The target is an ArsR family transcriptional regulator from Agrobacterium. Its binding site spans helices and loops that mix charged and hydrophobic side chains.

Target sequence: MVVVENNLKLQVEASARLLSIMSNSSRIHVLRLLTQREWDVNSLAQHVNLSQSALSQHLKKMRDAKLVEWRQQAQTRYYHCQSNAVLKILDAIADLPYVHHHGVSGADVSHRNTFPL

Starting nanobody: QVQLVESGGGLVQAGGSLRLSCAVSGRTDDIDALGWFRQAPGKEREFVAGIGVLLGRTYVADSAKGRFTISRDNAKNSVYLQMDSLKPEDTALYYCAARDLFLGGRRTEPEAYDYWGQGTQVTVSS

Here is the predicted structure of the unmutated complex.
């Protein structure tokens, strides 16, 4: 009984820590990209509109939590994410029935409202 | 900017099969869902089938369950719709669509999809 209770507490704490690390719009975007393929730091920073120093701080936080890993080829570091837990969480939130008011998204949607005809 | 090009439409007899293809190109790194929609003359565009990019989870409209299968080839950056046991009521213009991860919304709703192909005609004769 005590062992079962201790295991439940560890699972809850690990889940809360995982969600805490993911609870940032830049880190969610970065993790979404890194679960699909590896990226060098320069290209990734440009894609998510961050300075390399800001991206490096996010990558460090996720690396210290073992959510992302890197390899080096010559002078370039390539990051990736192989966490199945991260992938499952990202998939679940992508299909939530959130009400995003299309008129208040704030994003440039010039091509997003081009339903044929 | 994402471009979608459908192919594989045509004329087929009831009970027959067709396989639609959709080639996806451009800046695809932020696409999180791909789908097939159809529109018959005088009707609203309706969801047929969709696939999530992250886990490959598929969704199929009730009218197509058991008959249509959606799949994706990541290496070819293509999505397919296998249509079996076709009926005359399946006659429509079939569109491929892609959803950007930033829009949100349900994967079965056309308003959640940012990019659309030109469509490929499927005609099922009795």
């Amino acid at each position: 009984m005590v062992v079962v209770e201790n295991n439940l507490k560890l699972q809850v704490e690990a889940s809360a820590r995982l969600l805490s690390i993911m609870s940032n719009s830049s880190r969610i975007h970065v993790l979404r990209l890194l679960t699909q393929r590896e990226w060098d730091v320069n290209s990734l920073a440009q894609h998510v509109n961050l300075s390399q120093s800001a991206l490096s701080q996010h990558l460090k936080k996720m690396r210290d939590a073992k959510l992302v890993e890197w390899r080096q080829q010559a002078q370039t570091r390539y990051y990736h994410c192989q966490s199945n837990a991260v992938l499952k969480i990202l998939d679940a939130i992508a299909d939530l029935p959130y009400v995003h008011h299309h008129g208040v998204s704030g994003a440039d949607v010039s091509h997003r409202n081009t339903f044929p005809l | 900017q994402v471009q979608l090009v459908e192919s594989g439409g045509g004329l087929v007899q009831a009970g027959g099969s067709l396989r639609l293809s959709c080639a996806v190109s451009g800046r695809t790194d932020d696409i999180d869902a791909l789908g097939w929609f159809r529109q018959a003359p005088g009707k609203e565009r309706e969801f047929v089938a969709g696939i999530g990019v992250l886990l490959g989870r598929t969704y199929v409209a009730d009218s197509a369950k058991g008959r249509f299968t959606i799949s994706r080839d990541n290496a070819k950056n293509s999505v397919y719709l296998q249509m079996d046991s076709l009926k005359p009521e399946d006659t429509a213009l079939y569109y491929c669509a892609a959803r950007d991860l930033f829009l949100g919304g349900r994967r079965t709703e056309p308003e959640a999809y940012d990019y659309w192909g030109q469509g490929t005609q499927v005609t099922v004769s009795s």

All structures here are modeled, and every effect on binding is a prediction rather than a measurement.

Initially, the nanobody's CDR1 loop meets target His29, Arg37 and His47, CDR2 covers target Leu87, Leu90 and Asp91, and CDR3 reaches target Ala94, Asp95 and Pro97. Each mutant is compared with its parent, the best design so far. Residues belong to the nanobody unless assigned to the target.

## Mutant 1

L103N/D114N, in CDR3, is predicted to be advantageous and becomes the parent. Position 103 trades a glancing contact with target Arg112 for one with target Tyr98, and neutral Asn114 loses the salt bridge to that arginine. Arg106 leaves target Pro97, but Arg99 gains a salt bridge to target Asp95, which may compensate.

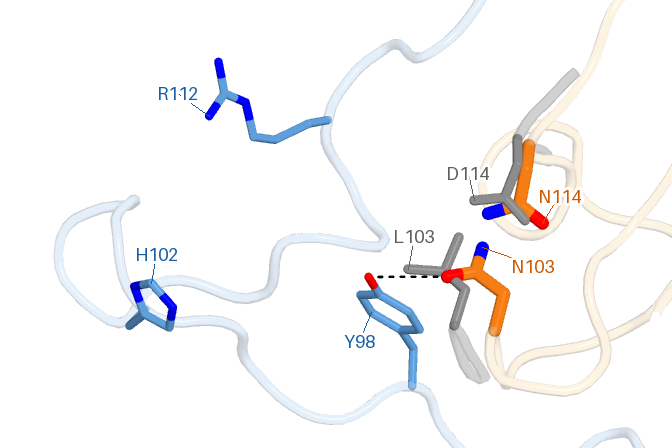
L103N/D114N, with old side chains gray, new ones orange, and target Tyr98, His102 and Arg112 blue. Dashes in these pictures mark polar contacts in a single prediction; a bond that most other predictions lack is treated as absent in the text.

## Mutant 2

D32V/F102L ranks worse. In CDR1, valine still touches target Arg32 but cannot form aspartate's salt bridge. In CDR3, Phe102 rested against target His29, whereas leucine only grazes target Tyr98. The nanobody shifts, breaking the salt bridge from Arg107 to target Asp91.

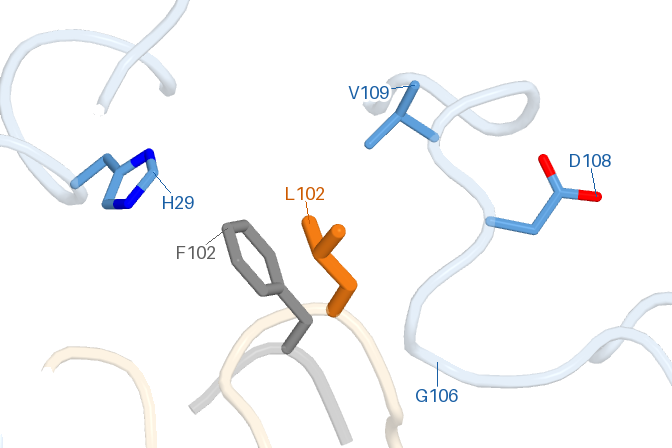
F102L with target His29, Asp108 and Val109.

## Mutant 3

D29A/G104D is predicted to be severely damaging. Ala29 in CDR1 stays against target Trp39 but lacks the charge that paired with target Arg37. Asp104 in CDR3 presses on target Tyr98, which glycine only brushed. In the altered pose, Leu101 leaves target His29 and Arg107 loses its bridge to target Asp91.

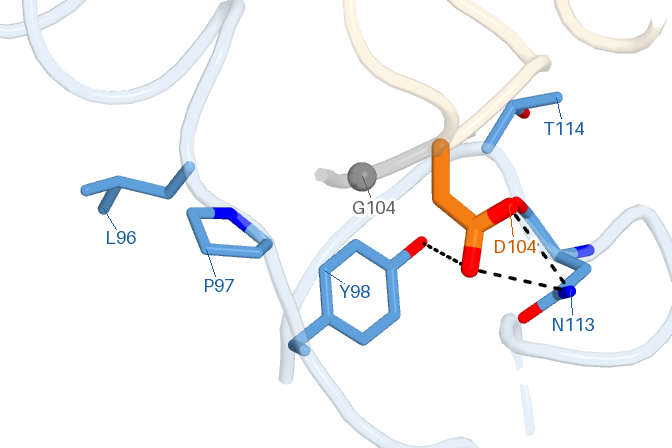
G104D with target Leu96, Pro97 and Tyr98.

## Mutant 4

D30Y/G105L/Y113N ranks far worse, with no reliable pose. In the parent, Asp30 hydrogen-bonds to target His29 and His47, Gly105 makes a backbone hydrogen bond with target Leu96, and Tyr113 has no steady contact. Added bulk at 30 or 105 may disrupt those bonds.

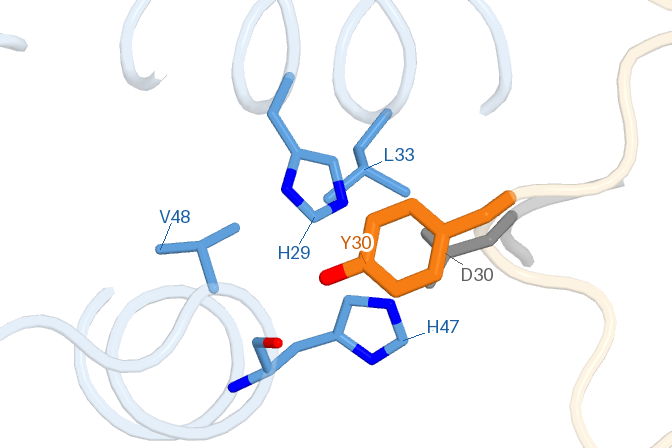
D30Y laid onto the parent's pose, with target His29 and His47.

## Mutant 5

L54R/Y113Q is predicted to destabilize the complex greatly. Its binding geometry is uncertain. Leu54 in CDR2 lay against target Gln36, Leu87, Leu90 and Asp91, so placing a charge beside those leucines is a likelier cause than replacing the noncontacting Tyr113.

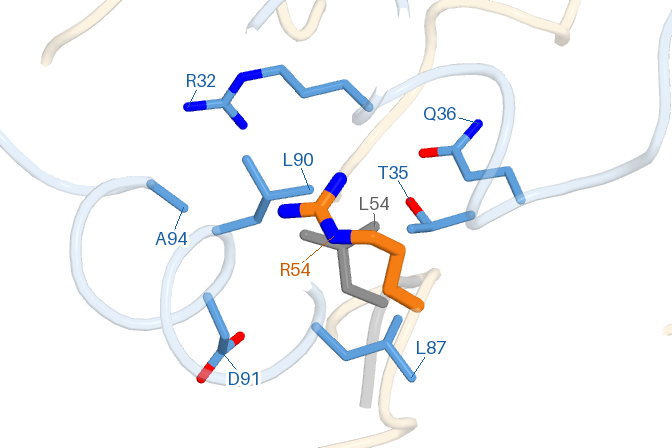
L54R with target Arg32, Leu87, Leu90 and Asp91.

## Mutant 6

With L54V/R57D, the design ranks far worse and cannot be placed confidently. Valine shortens the side chain covering the target's leucines, while Asp57 puts a negative charge where arginine paired with target Asp91. Poorer filling and repulsion could both contribute.

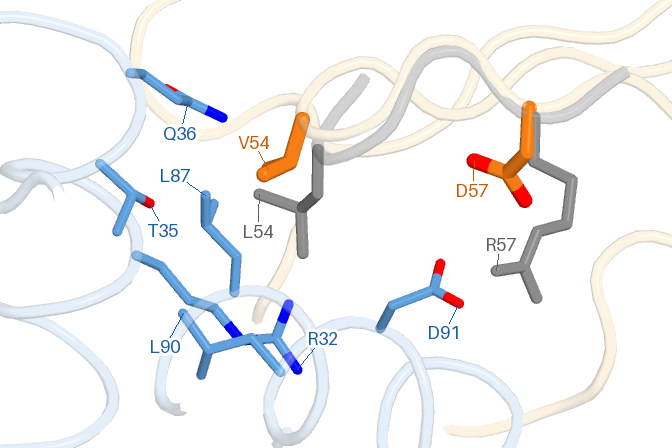
L54V/R57D with target Leu87, Leu90 and Asp91.

## Mutant 7

L54I/R57K/L101I/A112S is predicted to stabilize the complex and is carried forward. Ile54 keeps the leucine patch covered, exchanging target Gln36 for target Arg32. Ile101 retains target His29 and Arg32, and position 112 still has no steady partner.

Salt bridges from position 57 to target Asp91 and from Arg99 to target Asp95 disappear, while Arg107 gains a hydrogen bond to the backbone of target Asp91. A better fit may outweigh the lost charge pairs, though no single mutation can be credited.

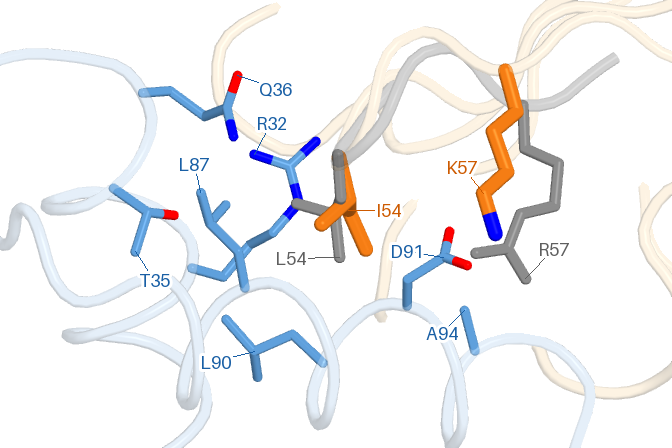
L54I/R57K with target Arg32, Leu87, Leu90 and Asp91.

## Mutant 8

G105R/R107D is predicted to be highly damaging, and no dependable pose emerges. Arg107 paired with target Asp91 and Asp95, which would probably repel an aspartate. Arginine at 105 may also disturb the backbone bond to target Leu96.

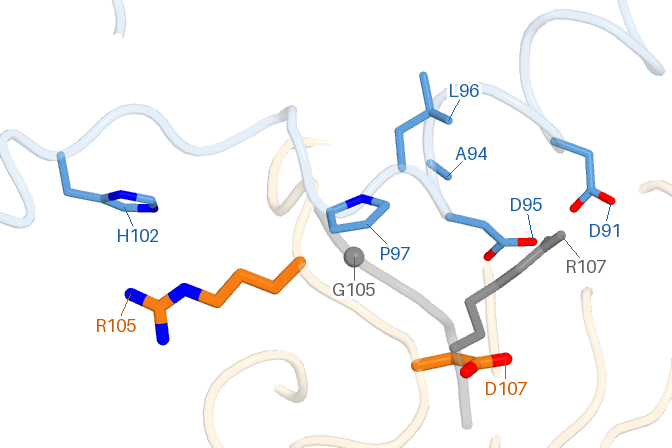
G105R/R107D with target Asp91, Asp95 and Leu96.

## Mutant 9

I31A/L55N/G104Q/G105L ranks far worse, leaving the pose unresolved. Ile31 had bonded through its backbone to target Arg32, and Leu55 lay against target Leu87 and Asp91. Polar asparagine may cover that leucine poorly, and replacing both glycines may restrict CDR3 beside target Leu96.

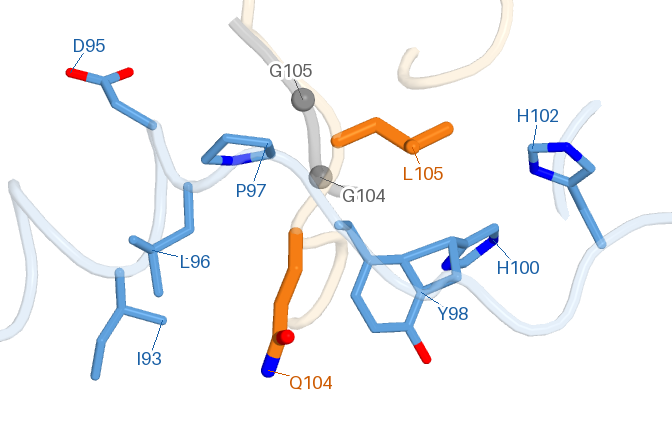
G104Q/G105L with target Leu96, Pro97 and Tyr98.

## Mutant 10

For D29F/I54L/E111G/N114T, the prediction is strong destabilization. In a shifted pose, Phe29 contacts target Trp39 and His47 but forfeits the salt bridge to target Arg37, plausibly the main cost. Leu54 loses target Arg32, position 111 loses target Arg112, and Gly111 and Thr114 merely skim target Asn113.

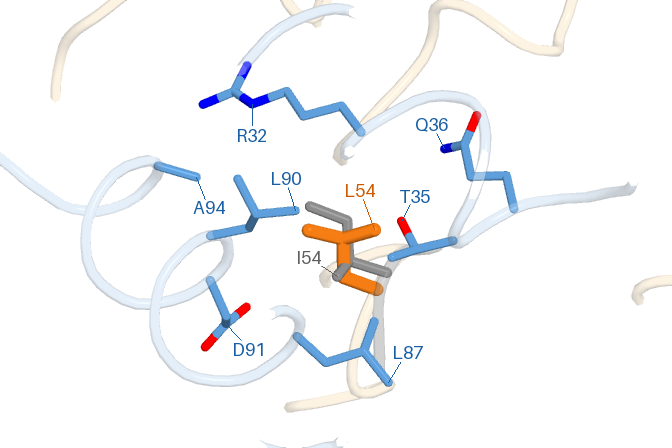
I54L with target Arg32, Leu87 and Leu90.

## Mutant 11

R27S/V53T/G105W ranks far worse. Short Ser27 drops arginine's hydrogen bond to target His47. Trp105 lies against target His100 and Asn113 instead of bonding to target Leu96, and as the nanobody moves, Arg107 loses the backbone of target Asp91. A new hydrogen bond from Thr53 to target Arg32 and a restored bridge from Arg99 to target Asp95 apparently cannot compensate.

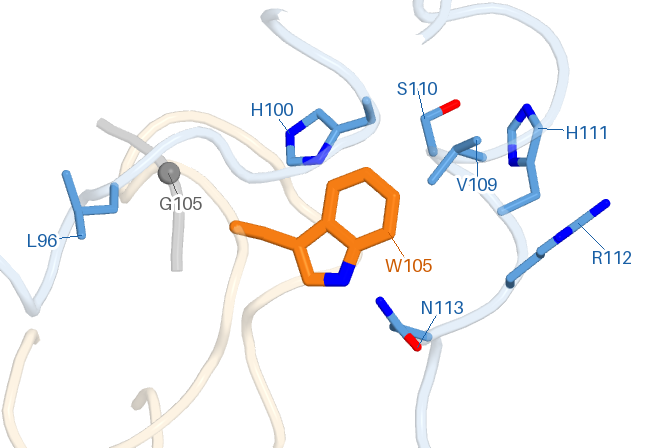
G105W with target Leu96, His100 and Asn113.

## Mutant 12

D29K/G105F is predicted to be very damaging and yields no trustworthy pose. Lysine would bring a like charge toward target Arg37, aspartate's former partner, while phenylalanine may obstruct the backbone's approach to target Leu96.

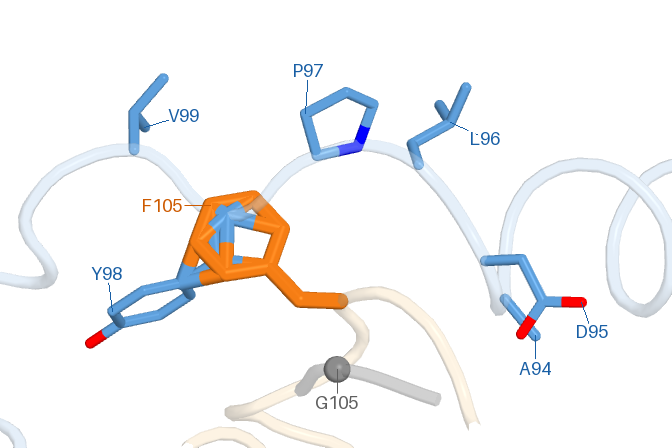
G105F with target Asp95, Leu96 and Pro97.

## Mutant 13

Y59F/G104Q/G105A/R106T ranks worse. Positions 59 and 106 remain marginal contacts, and Gln104 settles against target Tyr98. The pose changes, removing the hydrogen bonds from position 105 to target Leu96 and from Arg107 to the backbone of target Asp91. Even a methyl group at 105 may be too much.

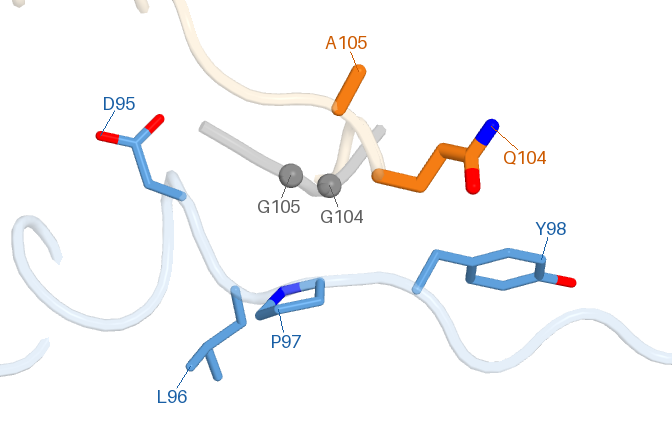
G104Q/G105A with target Asp95, Leu96 and Tyr98.

## Mutant 14

I54Y/R99K/N103E is predicted to be advantageous, making it the parent. Tyr54 keeps isoleucine's contacts and adds target Ala94, suggesting that the ring covers the patch more fully. Lys99 preserves the hydrogen bond to that alanine's backbone, and Glu103 stays peripheral.

The pose adjusts, bringing Val53, Leu55 and Tyr59 against target Gln36, Lys88 and Asp95, respectively. This broader CDR2 packing may offset Arg107 losing its salt bridge to target Asp95 and its bond to the backbone of target Asp91.

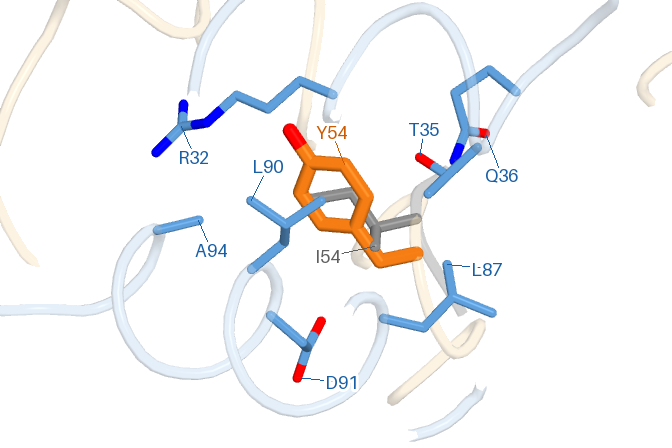
I54Y with target Arg32, Leu87, Leu90 and Ala94.

## Mutant 15

V53F/G105T/R107G/S112A is predicted to destabilize the complex. Phe53 touches target Gln36 less than valine did, Thr105 replaces the backbone bond to target Leu96 with packing, and Gly107 cannot pair with target Asp91. Position 112 remains out of contact. The nanobody also shifts, costing Asp30 its hydrogen bond to target His29. The new packing seems a poor substitute for these polar links.

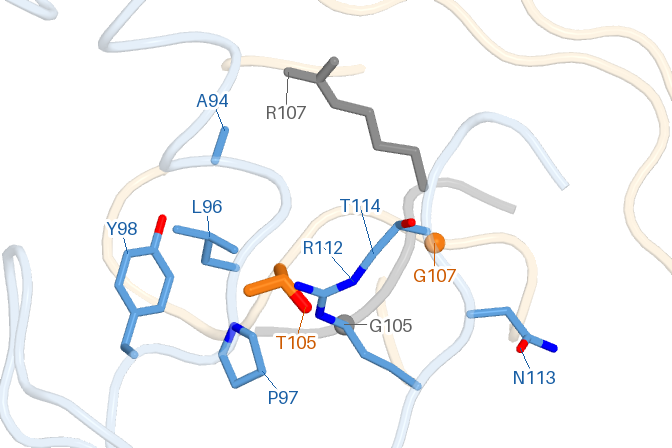
G105T/R107G with target Ala94, Leu96 and Tyr98, the parent laid onto the mutant's pose.

## Mutant 16

R27H/V53R/F102N/E103L ranks far worse. Arg53 adds a hydrogen bond to target Gln36, but His27 loses target His47, Asn102 gives up the aromatic contact with target His29, and Leu103 has no steady partner. Gly105, though unchanged, loses its bond to target Leu96 as the pose moves. Together, these losses likely outweigh the gain.

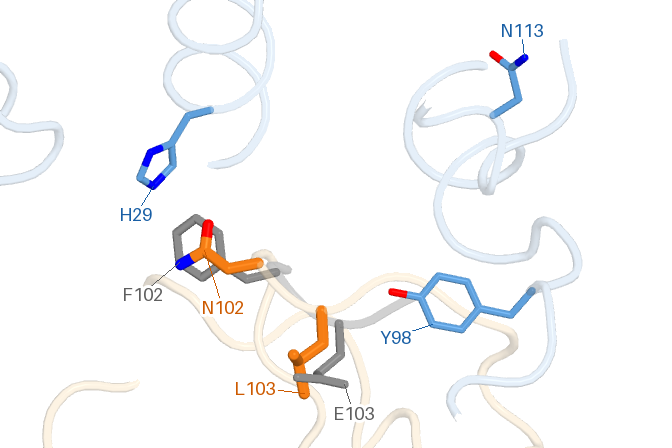
F102N/E103L with target His29, Tyr98 and Asn113.

## What the target favors

Mutant 14 is the best design overall. It carries L54Y/R57K/R99K/L101I/L103E/A112S/D114N, ranks far better than the start, and has a confidently predicted interface.

Final sequence: QVQLVESGGGLVQAGGSLRLSCAVSGRTDDIDALGWFRQAPGKEREFVAGIGVYLGKTYVADSAKGRFTISRDNAKNSVYLQMDSLKPEDTALYYCAAKDIFEGGRRTEPESYNYWGQGTQVTVSS

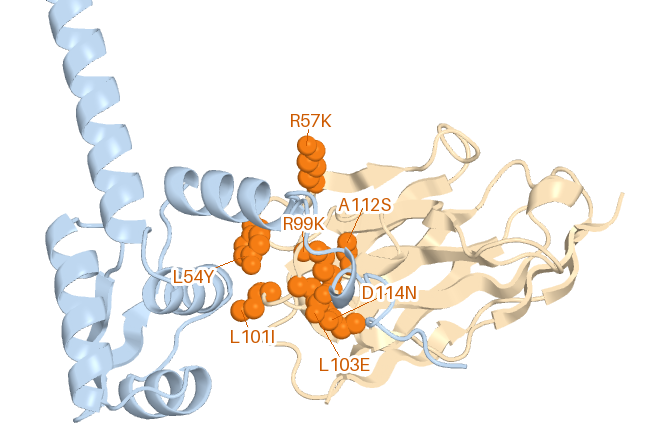
The final complex, with the target pale blue, the nanobody pale orange, and side chains that differ from the start as orange spheres.

Because the mutations come in groups, preferences at individual positions are inferences. In CDR2, the predictions favor a large, uncharged side chain such as tyrosine at 54 over target Leu87 and Leu90, supported by hydrophobic Leu55. In CDR1, they favor acidic Asp29 opposite target Arg37, with Arg27 and Asp30 hydrogen-bonding to target His47.

In CDR3, they favor aliphatic Ile101 and aromatic Phe102 against target His29, a lysine or arginine at 99 bonding to the backbone of target Ala94, and positive Arg107 beside target Asp91 and Asp95. Glycine is preferred at 105, where backbone meets backbone at target Leu96; every mutant replacing it ranks worse.

The predictions argue against a side chain at 105, a charge at 54, loss of the ring at 102, and removal or reversal of the charges at 29 and 107. By contrast, the starting salt bridges at 57 and 114 appear dispensable.